# A nanobody interface on OLC1v1001544C1

The binder covers a largely helical surface of OLC1v1001544C1 from Oldenlandia corymbosa var. corymbosa, together with a short strand and nearby loop residues. Hydrophobic side chains lie among charged and polar ones across this site. All structures here are computer models, and every effect on binding is predicted from them rather than measured.

The target sequence, possibly one domain of the protein, is: MSTPEKIQEKIAMEIYFAKKLRKEIQRVKELQRKNDEKEALILIGEMEAGIIKAQDLDLRQTELTRAFVKNMLKSLEDHKKQEENKEGVQSNAVPAQGNEDGN

The starting binder, a 117-residue nanobody (VHH), is: QVQLVESGGGLVQAGDSLRLSCAASGRTSGILAMGWFRQAPGKERERVASIVPVLDFTDYADSVKGRFTISRDNAKRTLYLQMNTLKPEDTAVYYCAAYDLDRNDYWGQGTQVTVSS

In silico complex, binder last:
Amino acid sequence: MSTPEKIQEKIAMEIYFAKKLRKEIQRVKELQRKNDEKEALILIGEMEAGIIKAQDLDLRQTELTRAFVKNMLKSLEDHKKQEENKEGVQSNAVPAQGNEDGN
Amino acid sequence: QVQLVESGGGLVQAGDSLRLSCAASGRTSGILAMGWFRQAPGKERERVASIVPVLDFTDYADSVKGRFTISRDNAKRTLYLQMNTLKPEDTAVYYCAAYDLDRNDYWGQGTQVTVSS
Repeated sequence: MSTPEKIQEKIAMEIYFAKKLRKEIQRVKELQRKNDEKEALILIGEMEAGIIKAQDLDLRQTELTRAFVKNMLKSLEDHKKQEENKEGVQSNAVPAQGNEDGN
Repeated sequence: QVQLVESGGGLVQAGDSLRLSCAASGRTSGILAMGWFRQAPGKERERVASIVPVLDFTDYADSVKGRFTISRDNAKRTLYLQMNTLKPEDTAVYYCAAYDLDRNDYWGQGTQVTVSS
């Protein structure tokens, strides 16, 4: 039978490893999200160039491009947050972008 | 490097129609999405309608579905918002917005629409 101290040590170690695993899973998810964004941009660019058509996308590609569009539209709606930070959307967009409300 | 200028606003009566225009100039070739937003007195700015031409995609706020239509001419330099069956609650400043592939957003100065009962 383990002492109370050994039981608490085991629990603390298990929590520590669970937190590390959770962090690693989160990092993998973020890399996957960035890769999906890149693929969506490539597909959209090919559609703009006339190389492919929207009807040529398979289900996964359609879901990727739709998710990208939804995020883009959300960025337009979240105008207030992007005004404050501008880290992902910096430009010389006149008062609306670079100096929104504060211009 | 895109400039947007709205026009077509004014004072109309409930039930009237009005067409807003947004002229885009500068480097418009990279514009992926455009839309109309509005801000009523004392309210936050809200999306009214959006268009993503490469995906043949349009979307509308529930409050304007069936009454408003977003469109773009073949030259891709002018965005329109056809507003039918206007209501007093549609009173707001209407803004044209654009979003490019580099994640920059561009906004016009706005045009006032006032709908009296």

Numbering is sequential along each chain and follows no antibody scheme. All edits are in the binder, and target residues are marked as such. Each mutant is built on and compared with the baseline, the best design so far.

## The three binding loops opposite the target helices

Our model estimates that L to F at position 32 (CDR1), with Y to T at position 99 (CDR3), leaves binding about the same. One loop gains an aromatic ring and the other loses one. Neither the mutant nor the starting design can be placed reliably on the target, so contacts offer no explanation. The starting design remains the baseline.

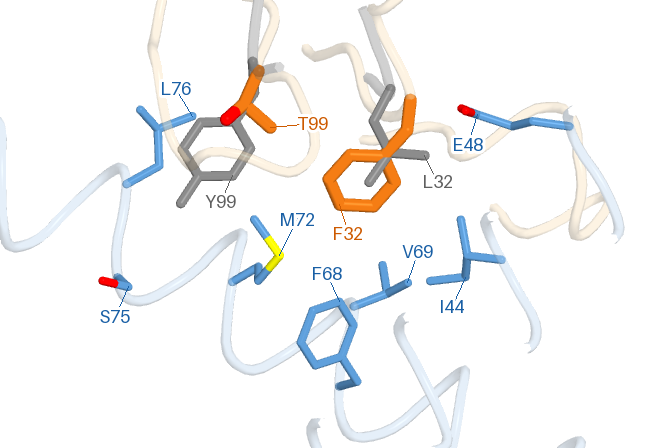
L to F at position 32 and Y to T at position 99 near target I44, F68, M72 and L76, with old side chains gray, new ones orange and target residues blue. These views use one predicted model apiece and draw its polar contacts as dashes; the text counts only contacts that most of the models share.

Should R to D at position 103 and D to P at position 105 be made, recognition of the target is predicted to deteriorate. The charge reversal or proline's restriction of the CDR3 backbone could be responsible, but no dependable structure distinguishes them. Neither edit is kept.

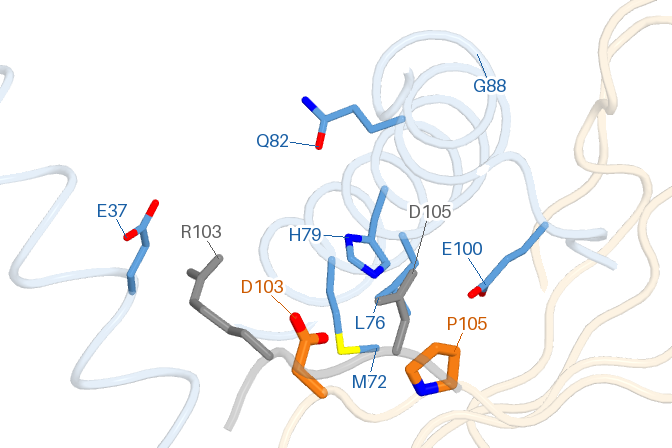
R to D at position 103 and D to P at position 105, with target E37, M72, L76 and H79.

If L to Y at position 101 and Y to R at position 106 are introduced, the computed verdict is essentially no change. CDR3 gains a positive charge and carries a tyrosine at a different place, while its placement stays uncertain. The baseline stands.

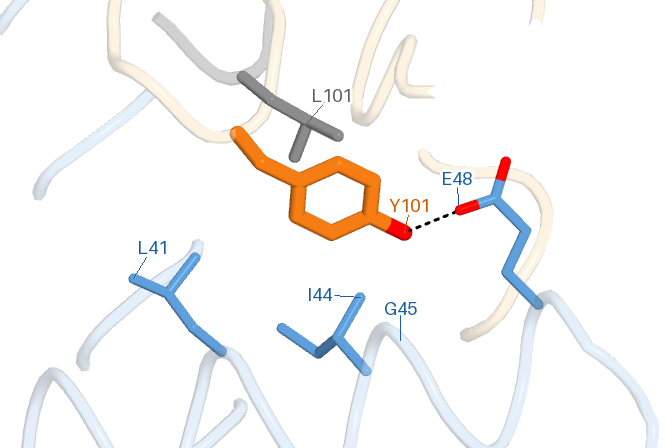
L to Y at position 101, with target L41, I44, G45 and E48.

With L to I at position 55 and F to Q at position 57, predicted binding deteriorates relative to the baseline. These CDR2 edits move a branch closer to the backbone and replace a ring with a polar amide. Lost hydrophobic surface may matter, although there are no trustworthy contacts to confirm it. The pair is dropped.

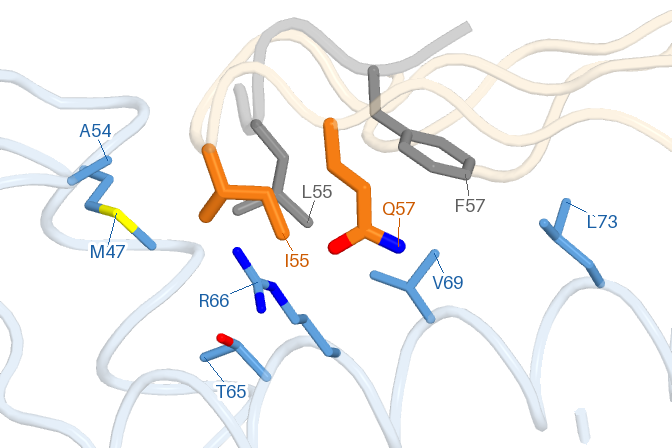
L to I at position 55 and F to Q at position 57, with target M47, T65, V69 and L73.

In the mutant with Y to F at position 99 and D to A at position 105, the binder's modelled hold is about unchanged. Removing a hydroxyl and a negative charge from CDR3 does not settle its orientation, and the edits are not retained.

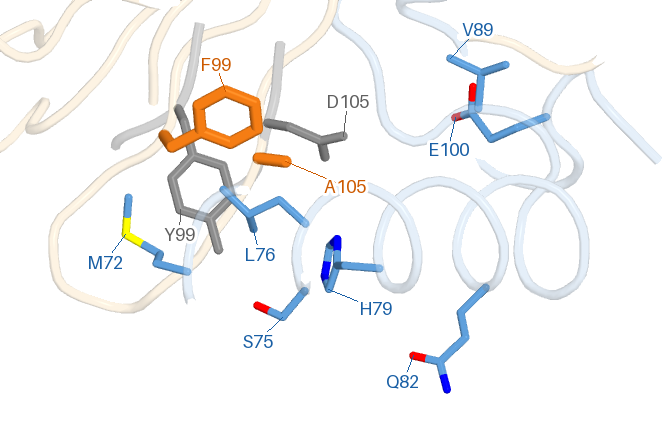
Y to F at position 99 and D to A at position 105, with target M72, S75, L76 and H79.

The mutant with Y to P at position 99 and Y to V at position 106 looks, in prediction, neither better nor worse than the baseline, which stays. Losing two tyrosines costs little, perhaps because a binder without a defined placement has little packing to lose.

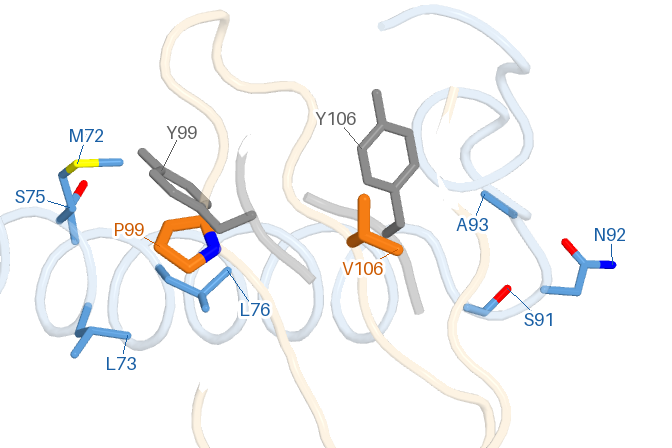
Y to P at position 99 and Y to V at position 106, with target M72, L76, N92 and A93.

Our model estimates that L to I at position 32, with R to M at position 103, makes no appreciable difference to binding. The first edit reshapes an aliphatic side chain and the second removes a charge. The complex remains ill defined, and neither is adopted.

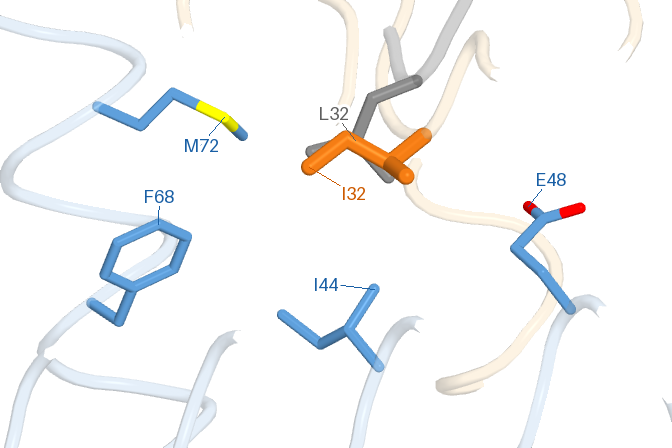
L to I at position 32, with target I44, E48, F68 and M72.

Should L to F at position 32 and D to Q at position 105 be made, recognition is expected to improve. The binder now takes a credible position: F32 lies against target L41, I44, E48, F68 and M72, and Q105 meets target L76. A broad ring plausibly bridges the two helical segments, while a neutral amide should suit a leucine neighbour better than a carboxylate does. F32 brings no gain when paired with T99, so it cannot take sole credit. This mutant becomes the baseline.

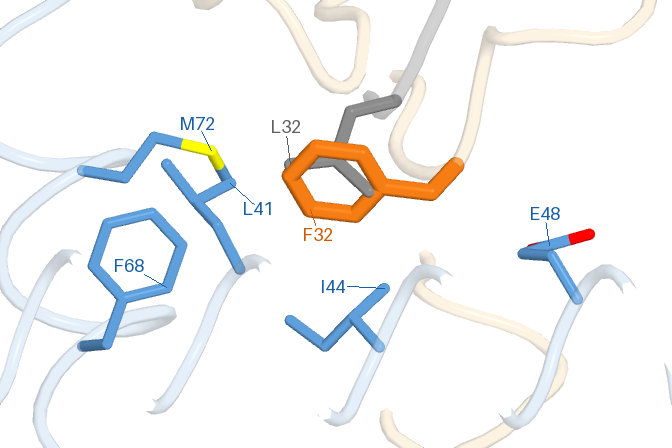
L to F at position 32, with target L41, I44, E48, F68 and M72.

## The patch around target M47 and E48

If I to F at position 31 and V to I at position 54 are introduced, the predicted verdict is impairment. In the baseline, I31 only grazes target E48, while V54 rests against target M47 and E48. Both replacements are larger and the mutant has no reliable placement, which suggests crowding. Both are discarded.

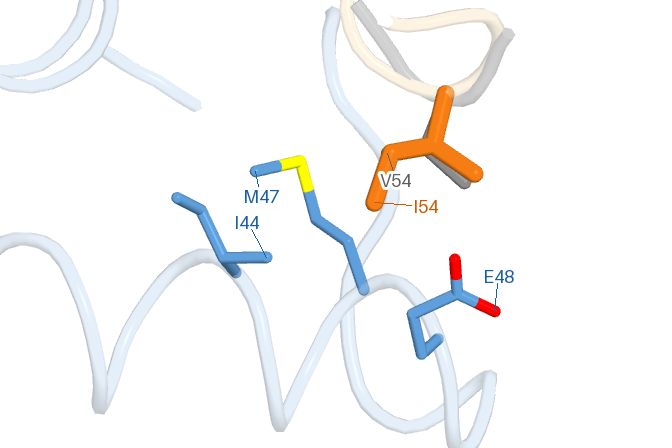
V to I at position 54, with target I44, M47 and E48.

With L to K at position 55 and N to L at position 104, computed binding deteriorates sharply. L55 contacts target M47 and T65 in the baseline, whereas N104 has no consistent partner. The mutant's orientation is uncertain, possibly because lysine brings a charge into nonpolar packing. The baseline is retained.

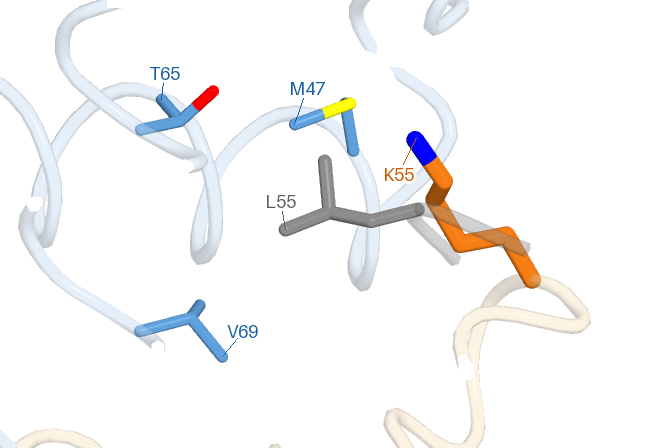
L to K at position 55, with the mutant laid onto the baseline's pose beside target M47, T65 and V69.

In the mutant with V to L at position 54 and L to N at position 55, the predicted hold is much weaker. Both original residues touch target M47, and no convincing complex forms once they are replaced. Extra bulk at 54, polarity at 55, or both may spoil the fit. Neither edit goes forward.

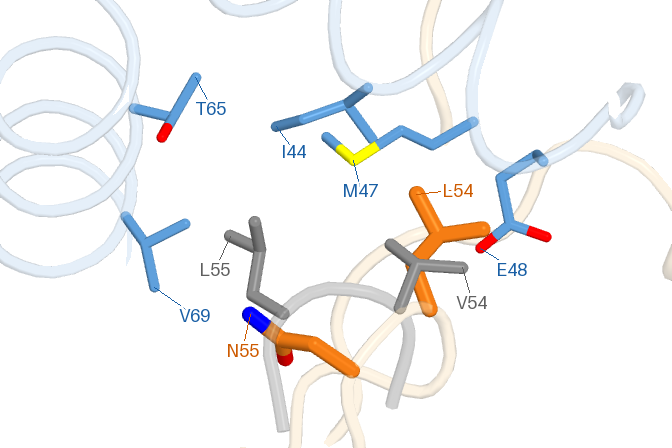
V to L at position 54 and L to N at position 55, laid onto the baseline's pose beside target I44, M47, E48 and T65.

## CDR3 and the target strand

The mutant with R to T at position 103 and N to L at position 104 looks like a better binder in the model. R103 forms a salt bridge with target E37 and touches target L41. T103 gives up the bridge, keeps the leucine contact and adds a backbone hydrogen bond to target A96, while L104 brushes target V94.

The binder also shifts, so that Q105 pairs backbone to backbone with target V94 and Y106 meets target A93. Alignment along the strand appears to outweigh the lost salt bridge. Both edits enter the baseline.

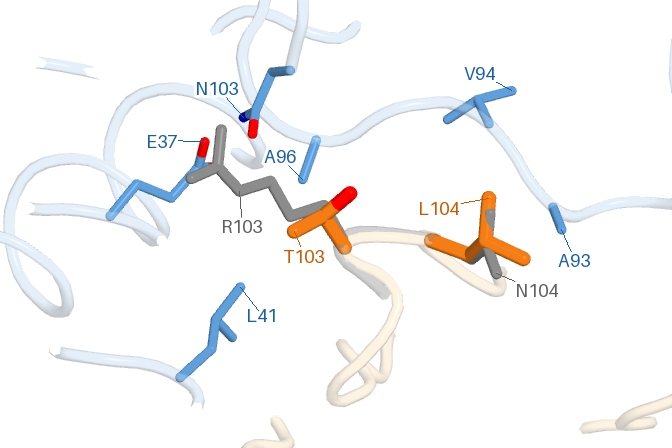
R to T at position 103 and N to L at position 104, with the old binder laid onto the new pose beside target E37, L41, V94 and A96.

Our model estimates that V to Q at position 52, with T to L at position 103, greatly diminishes binding. Q52 still touches target V69 and gains a hydrogen bond to target E48, and L103 reaches target M72 as well as L41. However, the binder moves and both backbone bonds, to target V94 and A96, disappear. F32 loses target E48, A33 loses target M72, and framework R45 approaches the like-charged target K80. The local gains apparently cannot offset these losses, and the mutant is set aside.

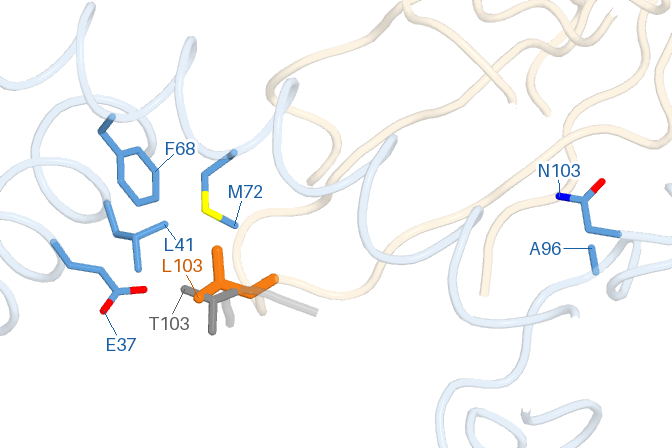
T to L at position 103, with target L41, F68, M72 and A96.

Should F to L at position 32 and T to R at position 103 be made, predicted recognition deteriorates severely. These reversions remove the ring spanning target I44 and F68 and the threonine whose backbone bonds to target A96. The binder can no longer be placed with confidence, and either loss could contribute. F32 and T103 stay.

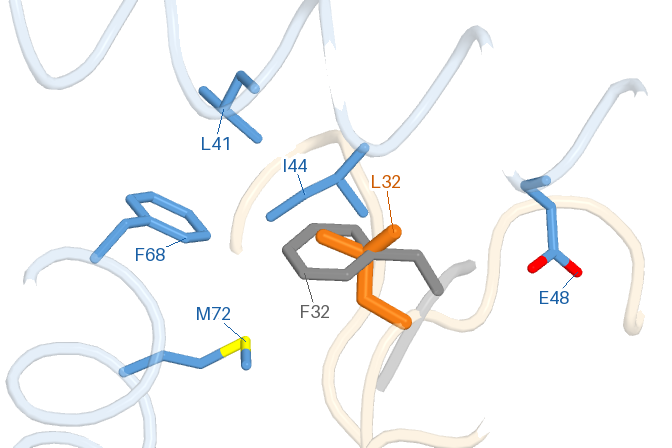
F to L at position 32, with target L41, I44, E48, F68 and M72.

If F to L at position 32 and Q to P at position 105 are introduced, the modelled verdict is major impairment. Baseline Q105 touches target L76 and V94 and bonds to the latter's backbone. Proline has no amide hydrogen to donate, so it may break that pairing and compound the loss of the ring. The complex is poorly defined, and the baseline stands.

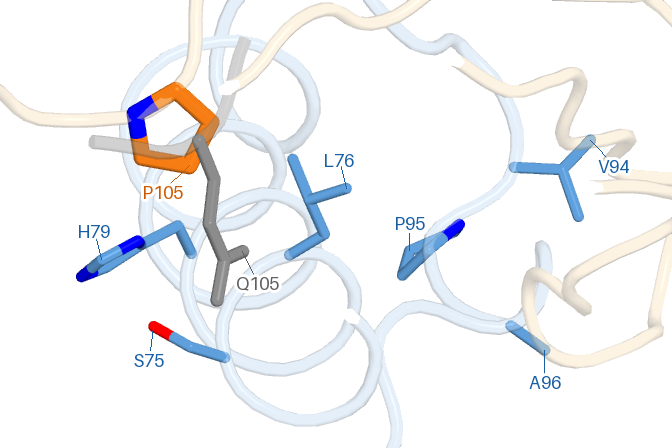
Q to P at position 105, with target S75, L76, V94 and A96.

## CDR2 beside target V69 and L73

With S to A at position 50 and F to I at position 57, predicted binding improves greatly over the baseline. A50 keeps serine's contact with target L73 without placing a hydroxyl against it. F57 touches target V69 and L73, whereas I57 touches target R66 and V69. Elsewhere, L55 gains target I44 and R45 loses contact with target K80. Smaller nonpolar side chains may seat CDR2 better on the helix, although their separate contributions are unknown. Both are carried forward.

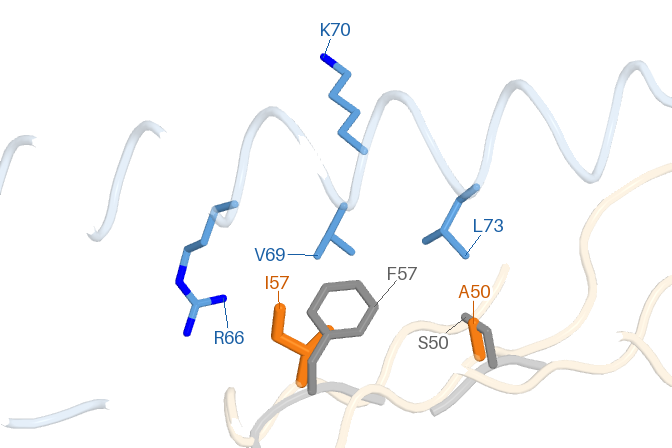
S to A at position 50 and F to I at position 57, with target R66, V69, K70 and L73.

## The surface around target L76 and neighbouring contacts

In the mutant with T to D at position 103 and Y to W at position 106, the computed hold is far weaker. D103 keeps neither threonine's contact with target L41 nor its bond to target A96, and W106 meets target Q90 in place of A93. The binder shifts, gaining some contacts but separating F37 from target L76, L55 from target I44 and Q105 from target S75. A carboxylate near leucine, or the larger ring, may displace CDR3. The edits are dropped.

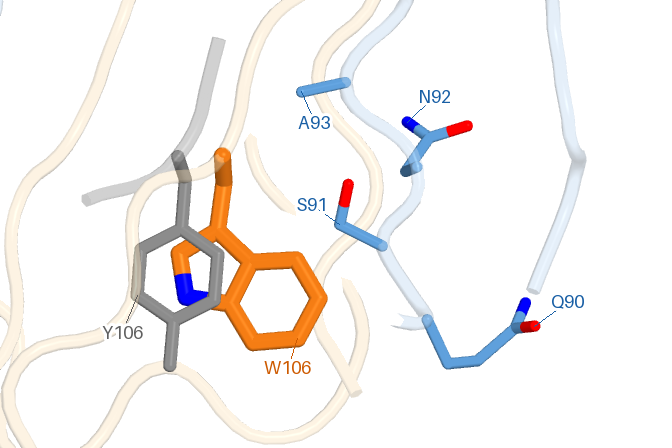
Y to W at position 106, with target Q90, S91, N92 and A93.

The mutant with Y to F at position 99 and Q to A at position 105 looks about equal to the baseline in predicted binding. F99 retains target F68, M72 and A96 but loses L76. A105 gives up glutamine's packing and its hydrogen bond to target S75, yet keeps the backbone bond to target V94, and F32 picks up target M72. The backbone at 105 may therefore matter more than the side chain. The baseline is unchanged.

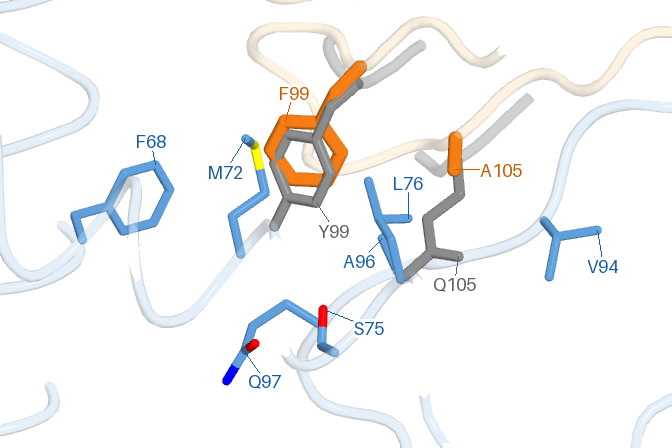
Y to F at position 99 and Q to A at position 105, with target F68, M72, S75, L76 and V94.

Our model estimates that V to L at position 54, with A to T at position 98, strongly diminishes binding. V54 fits against target M47 and E48, and A98 just reaches target L76. Enlarging both leaves no dependable placement, consistent with limited room at one or both sites. Neither edit is kept.

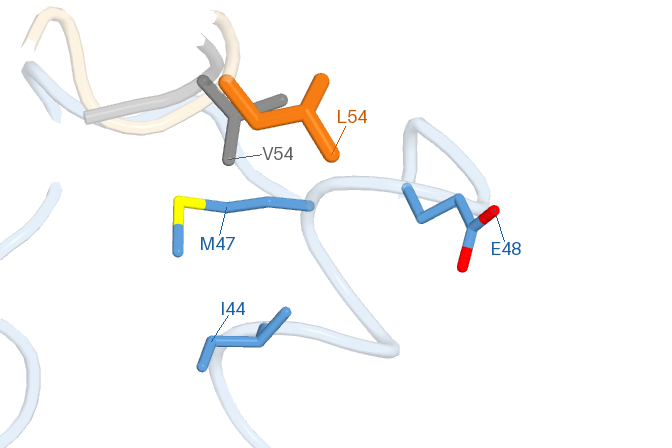
V to L at position 54, with target I44, M47 and E48.

## The interface as a whole

The best design overall carries F32, A50, I57, T103, L104 and Q105. It is predicted to bind far better than the starting design, with moderate confidence in the modelled interface.

Its sequence is: QVQLVESGGGLVQAGDSLRLSCAASGRTSGIFAMGWFRQAPGKERERVAAIVPVLDITDYADSVKGRFTISRDNAKRTLYLQMNTLKPEDTAVYYCAAYDLDTLQYWGQGTQVTVSS

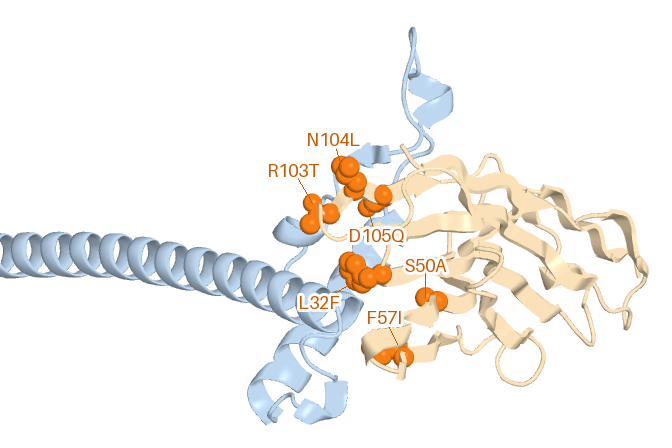
The whole final complex, with the target pale blue, the binder pale orange and side chains that differ from the start as orange spheres.

The predictions favor a binder that covers the helices with nonpolar side chains and pairs its CDR3 backbone with the target strand. Aromatic rings suit the area around target F68, with phenylalanine at 32 and tyrosine or phenylalanine at 99. In CDR2, aliphatic A50, V52, V54, L55 and I57 cover target M47, V69 and L73. The unedited framework adds F37 and W107 against target L76, and a salt bridge from R47 to target E77. Along the strand, the favored combination is T103 with L104 and a neutral residue at 105, glutamine or alanine, that allows backbone hydrogen bonding.

The predictions disfavor larger side chains at 54, charged or polar ones at 55, proline at 105, a return to leucine at 32, and leucine, aspartate or arginine in place of T103. Because the edits come in pairs, each of these preferences is an inference from combinations.